# Mutating a helical minibinder against a HAMP domain-containing protein

Target, a HAMP domain-containing protein from Pseudomonadota (possibly a single domain of it): SLVIGMRLAKRFIVPINFLAEAAKKISHGDLSARAYDNRIHSAEMSELLYNFNDMAQKLEVSVKNAHVWNAAIAHELRTPITVSYT

Starting minibinder, 94 residues: DEEEEEEEEEERRKRLEELARKTTRKIVRNFAKALKDFIKKVAKKVAKAAKKGGKGDEEEAEAEVRQELKNVIALFGGFKHVAMGVIRKMAKKA

The predicted pose of the binder on its target:
Amino acid sequence: SLVIGMRLAKRFIVPINFLAEAAKKISHGDLSARAYDNRIHSAEMSELLYNFNDMAQKLEVSVKNAHVWNAAIAHELRTPITVSYT
Amino acid sequence: DEEEEEEEEEERRKRLEELARKTTRKIVRNFAKALKDFIKKVAKKVAKAAKKGGKGDEEEAEAEVRQELKNVIALFGGFKHVAMGVIRKMAKKA
């Protein structure tokens, strides 16, 4: 029914569309774009939105202030987690 | 000479910034394409459930959408890993 379709769309489609629009803006050069949605979401959706915005912030900082970001990354790269991927 | 050294550092920083912008756009563009595909899959499942209208059909559609969302989360983990790796490489070259 319409109620079922609206409930599923609000829960899953709308938040992912915010994410897709933010990603599209970043891909066209707007590194400040973020995916904010103040609705109640599933735990999985909330985790995805948070992690995307966190990655976007780190990428923006890296681009705008490479030398400062390099120093911070060098400090972070001494952790075991970072070494496991290089 | 300090003036020449400062100009070379500024040019290096500018090139690093351009590389970071280009790499960021490419990574995020691929992720945006995956999200577009996810939206298409979810829209089909939602339309099917809305057409049938039963409680069991809604629960089945939600379970299928949750599985697709888990797949998108895993895919994003891969893109995040690549993005952090690129940032790490830029730090080493600077």

The site is an almost entirely helical stretch of the target, running from S1 to R78 and mixing nonpolar side chains with polar and charged ones. The binder has two helices. All structures and binding effects here are model predictions, and experiments might show otherwise.

Each variant is made from, and compared with, the best design so far, called the reference. The first reference is the starting design, which the model cannot place on the target with confidence.

## 1. A91F

A91F may leave the binder about as potent at binding the target as the reference. With the starting pose uncertain, there are no reliable contacts for A91 to compare against. The new phenylalanine, late in helix 2, lies against target S62, N65, A66 and W69. An aromatic ring is a reasonable partner for tryptophan, but these contacts bring no evident benefit, and the mutation is dropped.

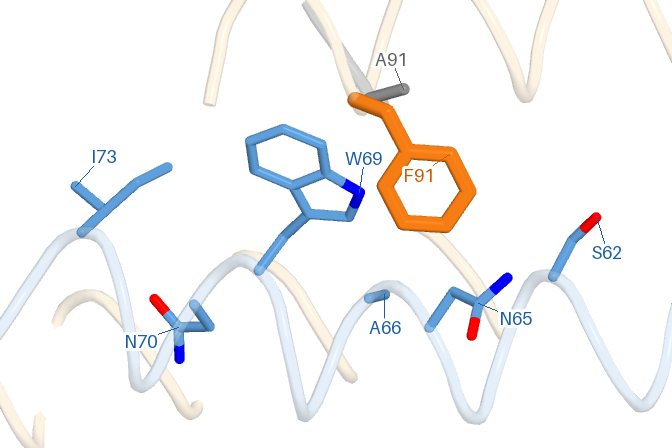
A91F near target S62, N65, A66 and W69, with the old side chain in gray, the new one in orange and target residues in blue. Dashes in these pictures mark polar contacts in a single prediction; a bond that most other predictions lack is treated as absent in the text.

## 2. V28F

The predicted consequence of V28F for complex formation is a gain. Where the valine had no dependable placement, the phenylalanine on helix 1 settles among target A23, I26, F52, M55, A56 and L59. These residues form a hydrophobic pocket, and a large ring probably fills it well enough to anchor the binder. This variant becomes the reference.

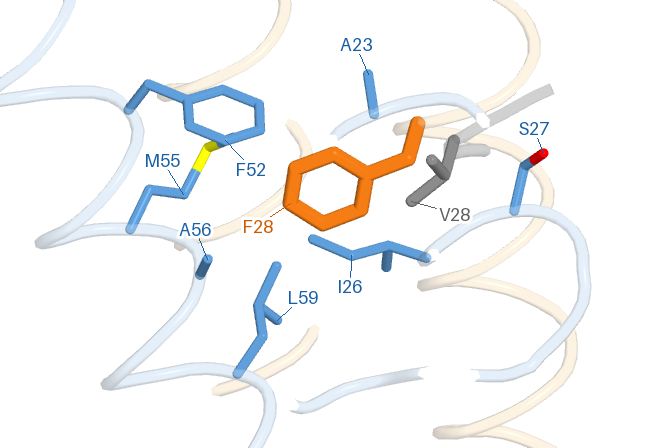
V28F with target A23, I26, F52, M55, A56 and L59.

## 3. R13H

Against the target, R13H is expected to make an essentially unchanged binder. The arginine on helix 1 only grazes target A66 and H67, while the histidine rests against target N70. Swapping one light contact for another seems to matter little, and R13 stays.

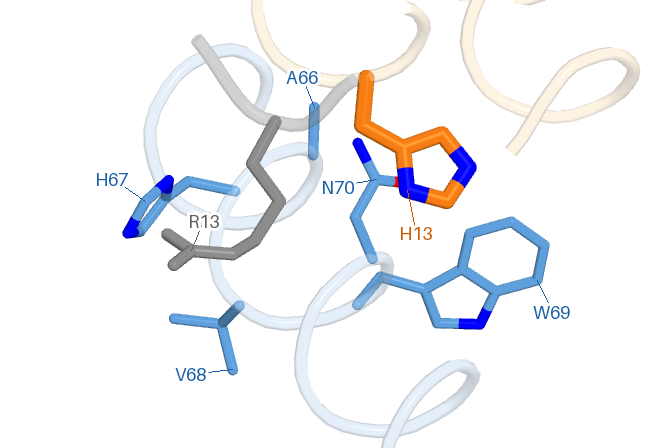
R13H beside target A66, H67 and N70.

## 4. A50M

A50M may give the binder much the same potency as the reference. The alanine on helix 1 forms a backbone-to-backbone hydrogen bond with target S1, whereas the methionine lies against target S1, L2 and G5. The tip of the target chain may be too exposed to reward extra nonpolar contact. The mutation is not kept.

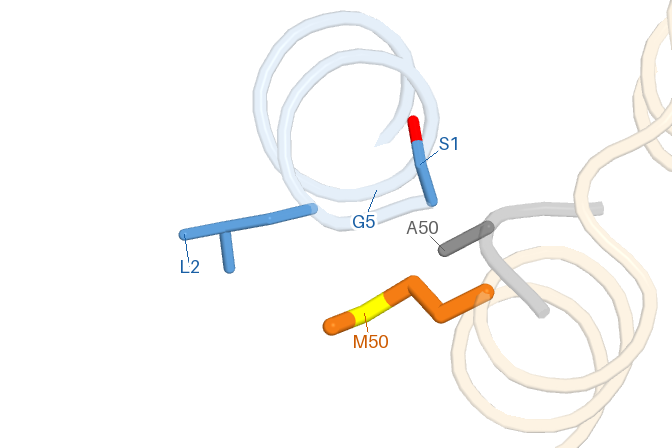
A50M beside target S1, L2 and G5.

## 5. A91V

For A91V, the computed effect on complex formation is negligible. The alanine on helix 2 has no persistent contact with the target, and the valine reaches target W69. As with phenylalanine here, touching that tryptophan is not enough to improve the design, so A91 remains.

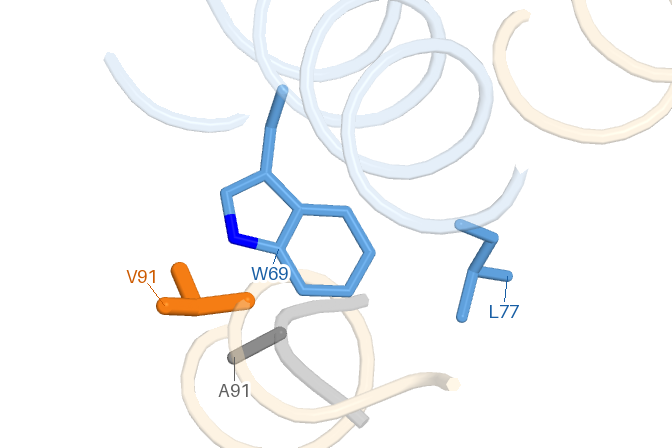
A91V with target W69 and L77.

## 6. E5L/F28T/I39V

E5L/F28T/I39V makes for a binder predicted to be about level with the reference. All three mutations are on helix 1. Position 5 stays clear of the target, and V39 keeps target I16 but loses N17. T28 retains target A23 and I26 and hydrogen bonds to the backbone of target S27, but gives up F52, M55, A56 and L59.

Elsewhere, binder R25 loses its hydrogen bond to target S27, while binder I27, K70 and I73 pick up target M55, E44 and E47, respectively. These new contacts might offset the emptier pocket. None of the mutations is carried forward.

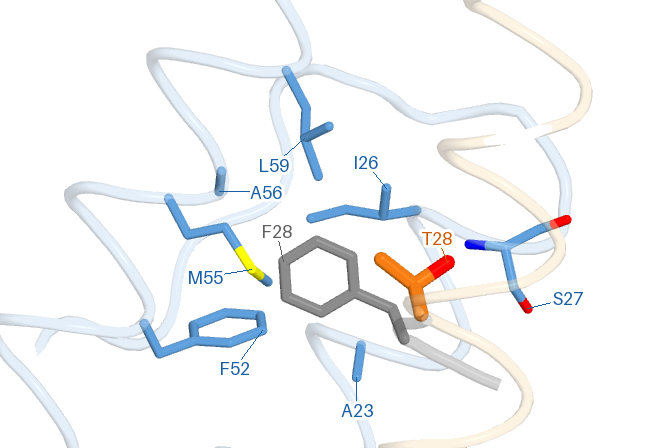
F28T with target A23, I26, S27, F52, M55 and L59.

## 7. F28T

F28T alone may render the binder less potent than the reference. The threonine touches target I26 and S27 and again bonds to the S27 backbone, but the ring's contacts with target A23, F52, M55, A56 and L59 are gone. A hydrogen bond at the rim apparently cannot replace a filled pocket. The previous variant thus seems to have masked a cost, and F28 stays.

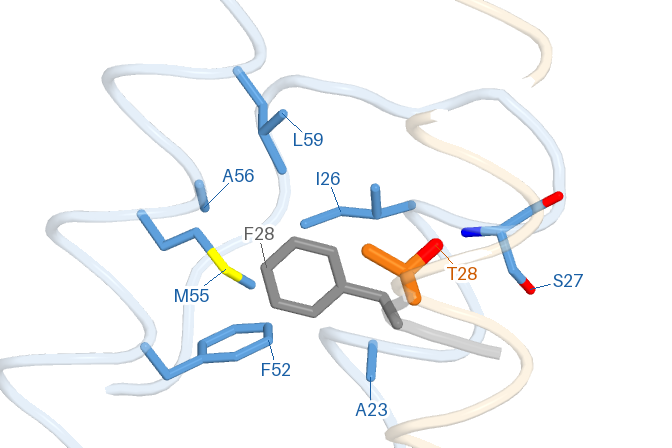
F28T among target A23, I26, S27, F52, A56 and L59.

## 8. F28Q

The modelled consequence of F28Q for complex formation is a loss. Glutamine is longer than threonine, yet it too meets only target I26 and S27, leaving the rest of the pocket untouched. Its polar amide is likely a poor match for that nonpolar interior. The reference is unchanged.

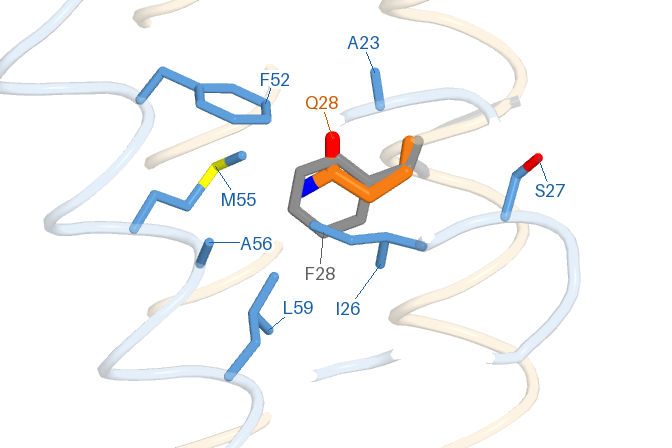
F28Q with target I26, S27, F52, M55 and L59.

## 9. I39V

Against the target, I39V is predicted to make an equally good binder. Removing a methyl group from this helix 1 residue preserves the contact with target I16 and loses the one with N17. The nonpolar pairing is probably the more useful of the two, and valine suffices for it. I39 is retained.

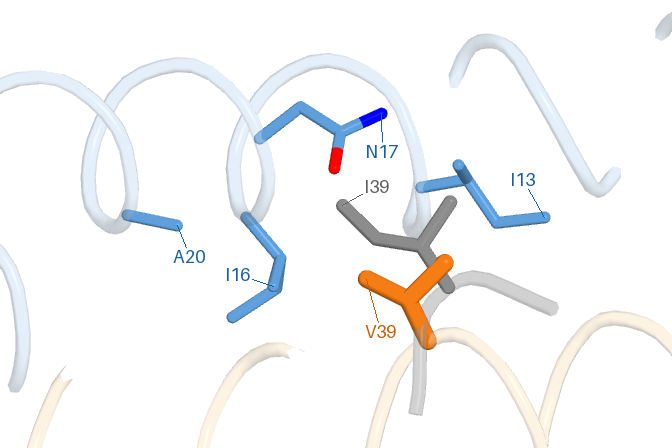
I39V beside target I16 and N17.

## 10. R66I

R66I may leave the binder's potency about where it is in the reference. The arginine on helix 2 lies against target F12 and forms a salt bridge with target E44. Isoleucine keeps the F12 contact without the bridge, and binder K70 now touches E44. The bridge appears dispensable, or else K70 compensates. The mutation is not adopted.

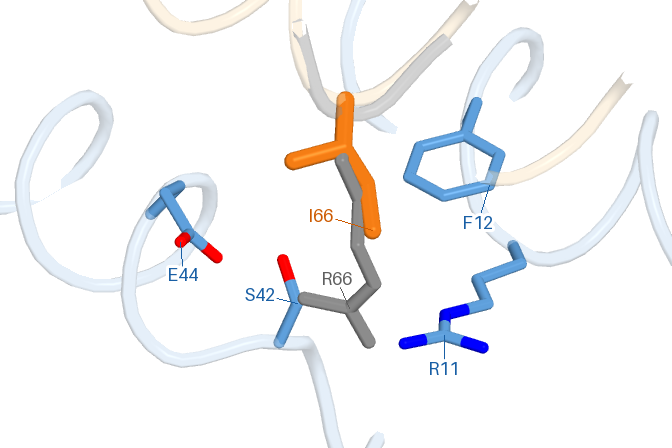
R66I with target R11, F12 and E44.

## 11. V46I

For complex formation, V46I brings a predicted gain. The valine on helix 1 sits against target G5 and L8, and isoleucine keeps both while extending to target I13. Glycine leaves room on the surface of a helix, and the added methyl group plausibly improves the nonpolar fit there. V46I joins V28F in the new reference.

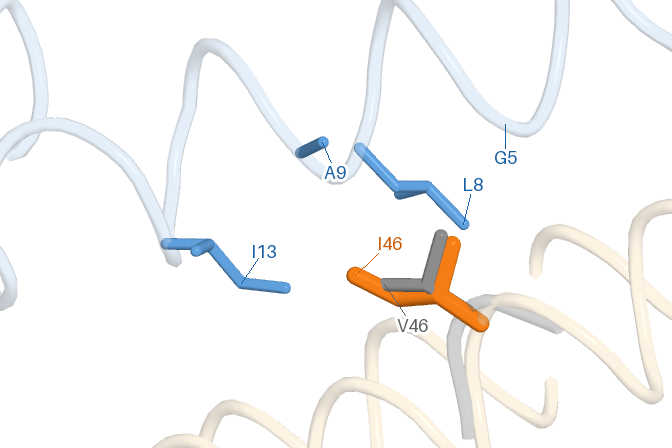
V46I with target G5, L8, A9 and I13.

## 12. F28L/R29M

F28L/R29M is expected to make a worse binder against the target. On helix 1, L28 holds only target I26 and S27, losing A23, F52, M55, A56 and L59. M29, like the arginine it replaces, just brushes target S27. Binder R21, A32 and A83 also lose touch with target V63, A23 and L59, respectively.

Leucine is hydrophobic, so the vacated pocket suggests that size and shape matter too, although R29M may share the blame. Neither mutation is kept.

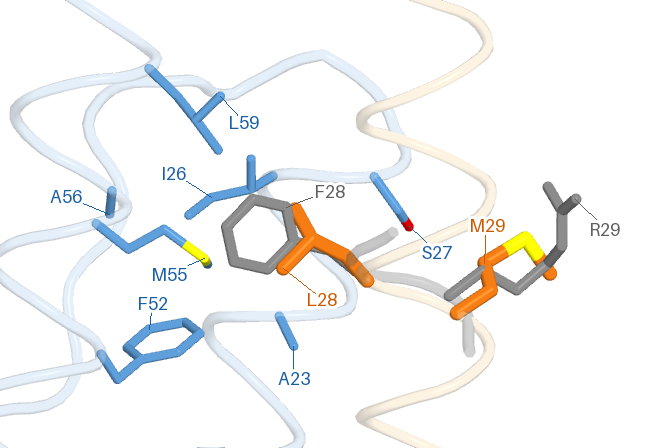
F28L/R29M near target A23, I26, S27, F52, M55 and L59.

## 13. V42L

V42L may make the binder less potent at binding the target than the reference. Both side chains on helix 1 contact target I13, so the direct contact does not explain the drop. Binder L35 loses target I16 and binder E58 loses target L8, while binder K36 gains a salt bridge with target E21 and binder L69 reaches target F12. The bulkier leucine may nudge the helices out of their best fit. V42 stays.

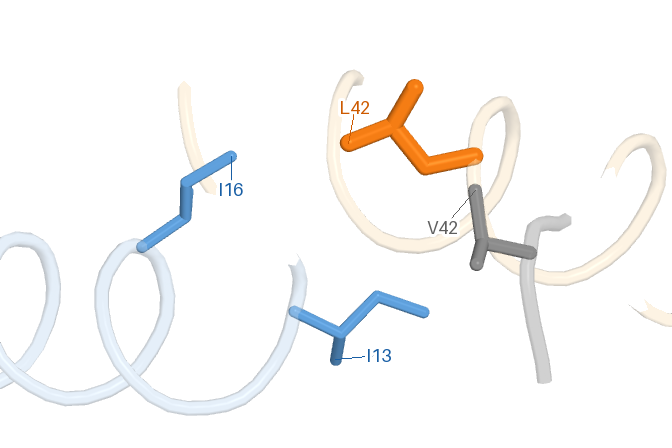
V42L beside target I13 and I16.

## 14. R21S/F28L/F76V

The predicted consequence of R21S/F28L/F76V for complex formation is a large loss. On helix 1, S21 scarcely reaches target V63, which the arginine lay against, and L28 keeps target A23, I26, S27 and F52 but loses M55, A56 and L59. On helix 2, V76 keeps target L48 and N51 but loses F52 and M55. Binder I87 also parts from target L59.

Shrinking both aromatic residues probably strips much of the cover from the target's hydrophobic center, though the damage cannot be apportioned among the mutations. The reference stands.

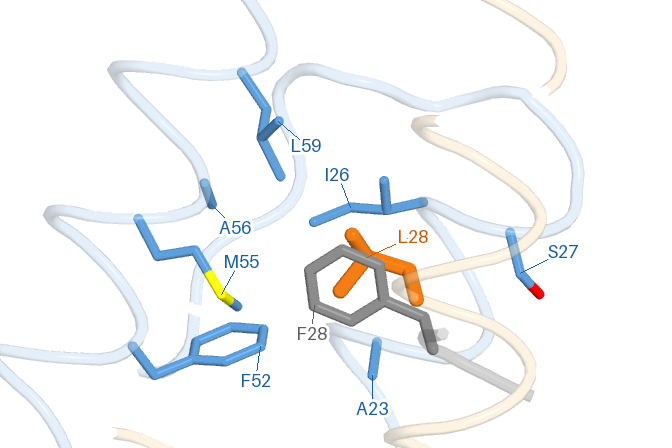
F28L with target A23, I26, S27, F52, M55, A56 and L59.

## 15. F31I/L35I/E58Y

Against the target, F31I/L35I/E58Y is computed to make a binder much like the reference. On helix 1, I31 keeps target F52 and adds M55, while I35 keeps target L19 and A20 but loses I16. On helix 2, Y58 gives up the salt bridge with target R7 and the contact with L8. It keeps target I4, adds S1 and G5, and hydrogen bonds to the S1 backbone.

Neighboring contacts shift too: binder I46, for example, trades target I13 for A9. Gains and losses may roughly cancel, and the set is not carried forward.

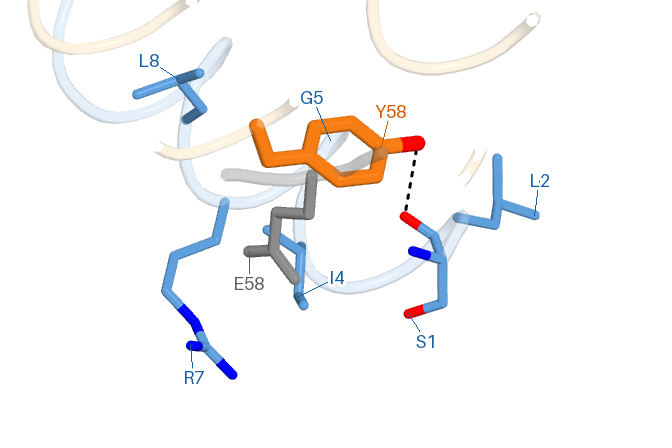
E58Y with target S1, I4, G5, R7 and L8.

## 16. R13K

R13K may leave the binder as potent as the reference. In this reference, the arginine on helix 1 contacts target H67 and N70. Lysine keeps only H67, and binder A94 now touches target W69. Together with the histidine result, this suggests a tolerant position. R13 is kept.

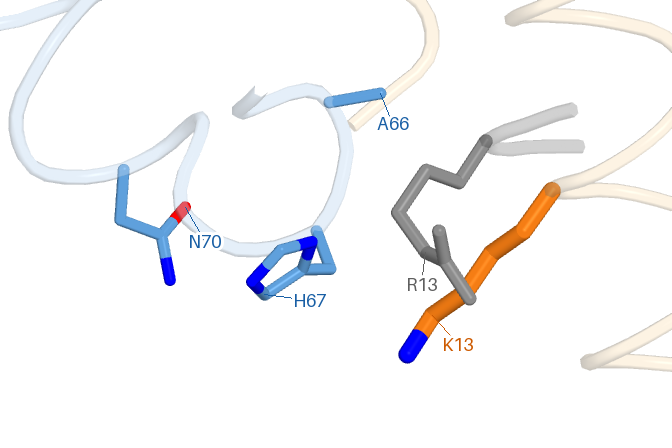
R13K beside target A66, H67 and N70.

## 17. A20M/R66E

A20M/R66E yields a modelled gain in complex formation. On helix 1, the alanine hardly reaches target V63, whereas methionine lies against both S62 and V63. On helix 2, R66 bridges to target E44 but also sits near the like charge of target R11. Glutamate forms a salt bridge with R11 instead and keeps the contact with target F12. Binder E58 loses target L8.

Fuller packing and the switch from repulsion to attraction could each help. Removing the positive charge with R66I made no difference earlier, which hints that relieving repulsion is not enough. Neither new mutation is tested alone, and both enter the reference.

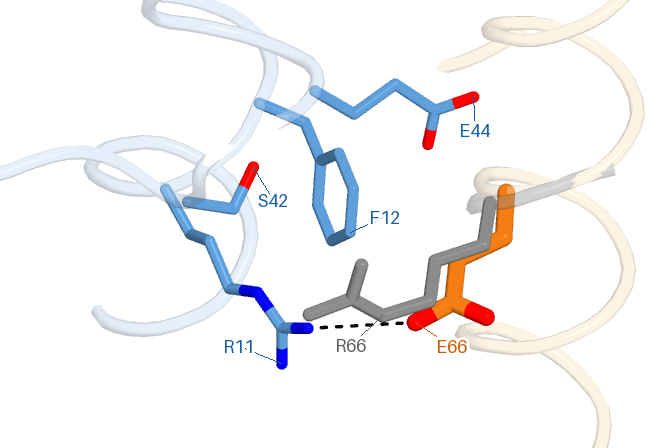
R66E with target R11, F12 and E44.

## 18. E2P

E2P is predicted to make neither a better nor a worse binder against the target. Neither side chain has a lasting contact with it. Proline is usually tolerated at the very start of a helix, where it disrupts little backbone hydrogen bonding. The reference does not change.

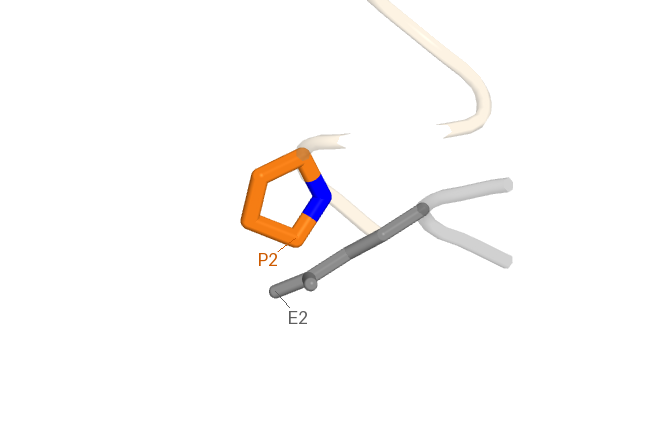
E2P on the binder, with no target residue close enough to be drawn.

## 19. E2P/V42A/A94T

E2P/V42A/A94T may render the binder more potent than the reference. P2 again stays away from the target. A42 on helix 1 only skims target I13, where valine made fuller contact. T94, in the loop at the chain's end, touches target W69 as the alanine did, and binder E62 gains contact with target R11.

Since E2P alone is neutral, V42A, A94T or the combination is the likely source. Less bulk at position 42 might let the helices settle, consistent with the cost of leucine there, but the contacts do not establish this. All three mutations are kept.

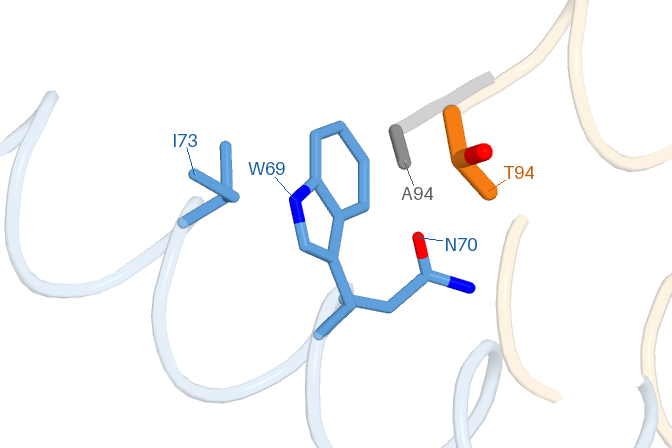
A94T with target W69, N70 and I73.

## The final design and what the target favors

The best design overall carries E2P/A20M/V28F/V42A/V46I/R66E/A94T. It is predicted to bind far better than the starting design, with a confidently modelled interface.

Final sequence: DPEEEEEEEEERRKRLEELMRKTTRKIFRNFAKALKDFIKKAAKKIAKAAKKGGKGDEEEAEAEVEQELKNVIALFGGFKHVAMGVIRKMAKKT

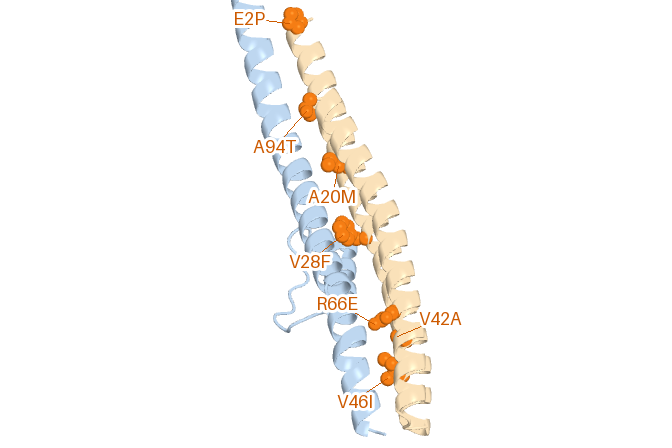
The whole final complex, with the target in pale blue, the binder in pale orange and side chains that differ from the start as orange spheres.

The predictions most clearly favor phenylalanine at binder position 28, filling the pocket formed by target A23, I26, F52, M55, A56 and L59. Binder F31 and F76 adjoin it at target F52, and A83 and I87 cover target L59. Further along, nonpolar binder residues L35, F38 and I39 meet target I16, and isoleucine is preferred to valine at position 46, beside target G5, L8 and I13.

The favored design also has methionine at position 20 against target V63, a small residue at 42, and glutamate at 66 facing target R11, though each arrived with other mutations. Acidic partners for the target's arginines recur: binder E62 also pairs with R11, E58 with R7, and E3 and E6 with R78.

The substitutions tried at binder positions 13, 39, 50 and 91 offer no predicted advantage, even when they add contact. The predictions argue against smaller or polar residues at 28, against shrinking F28 and F76 together, and against leucine at 42.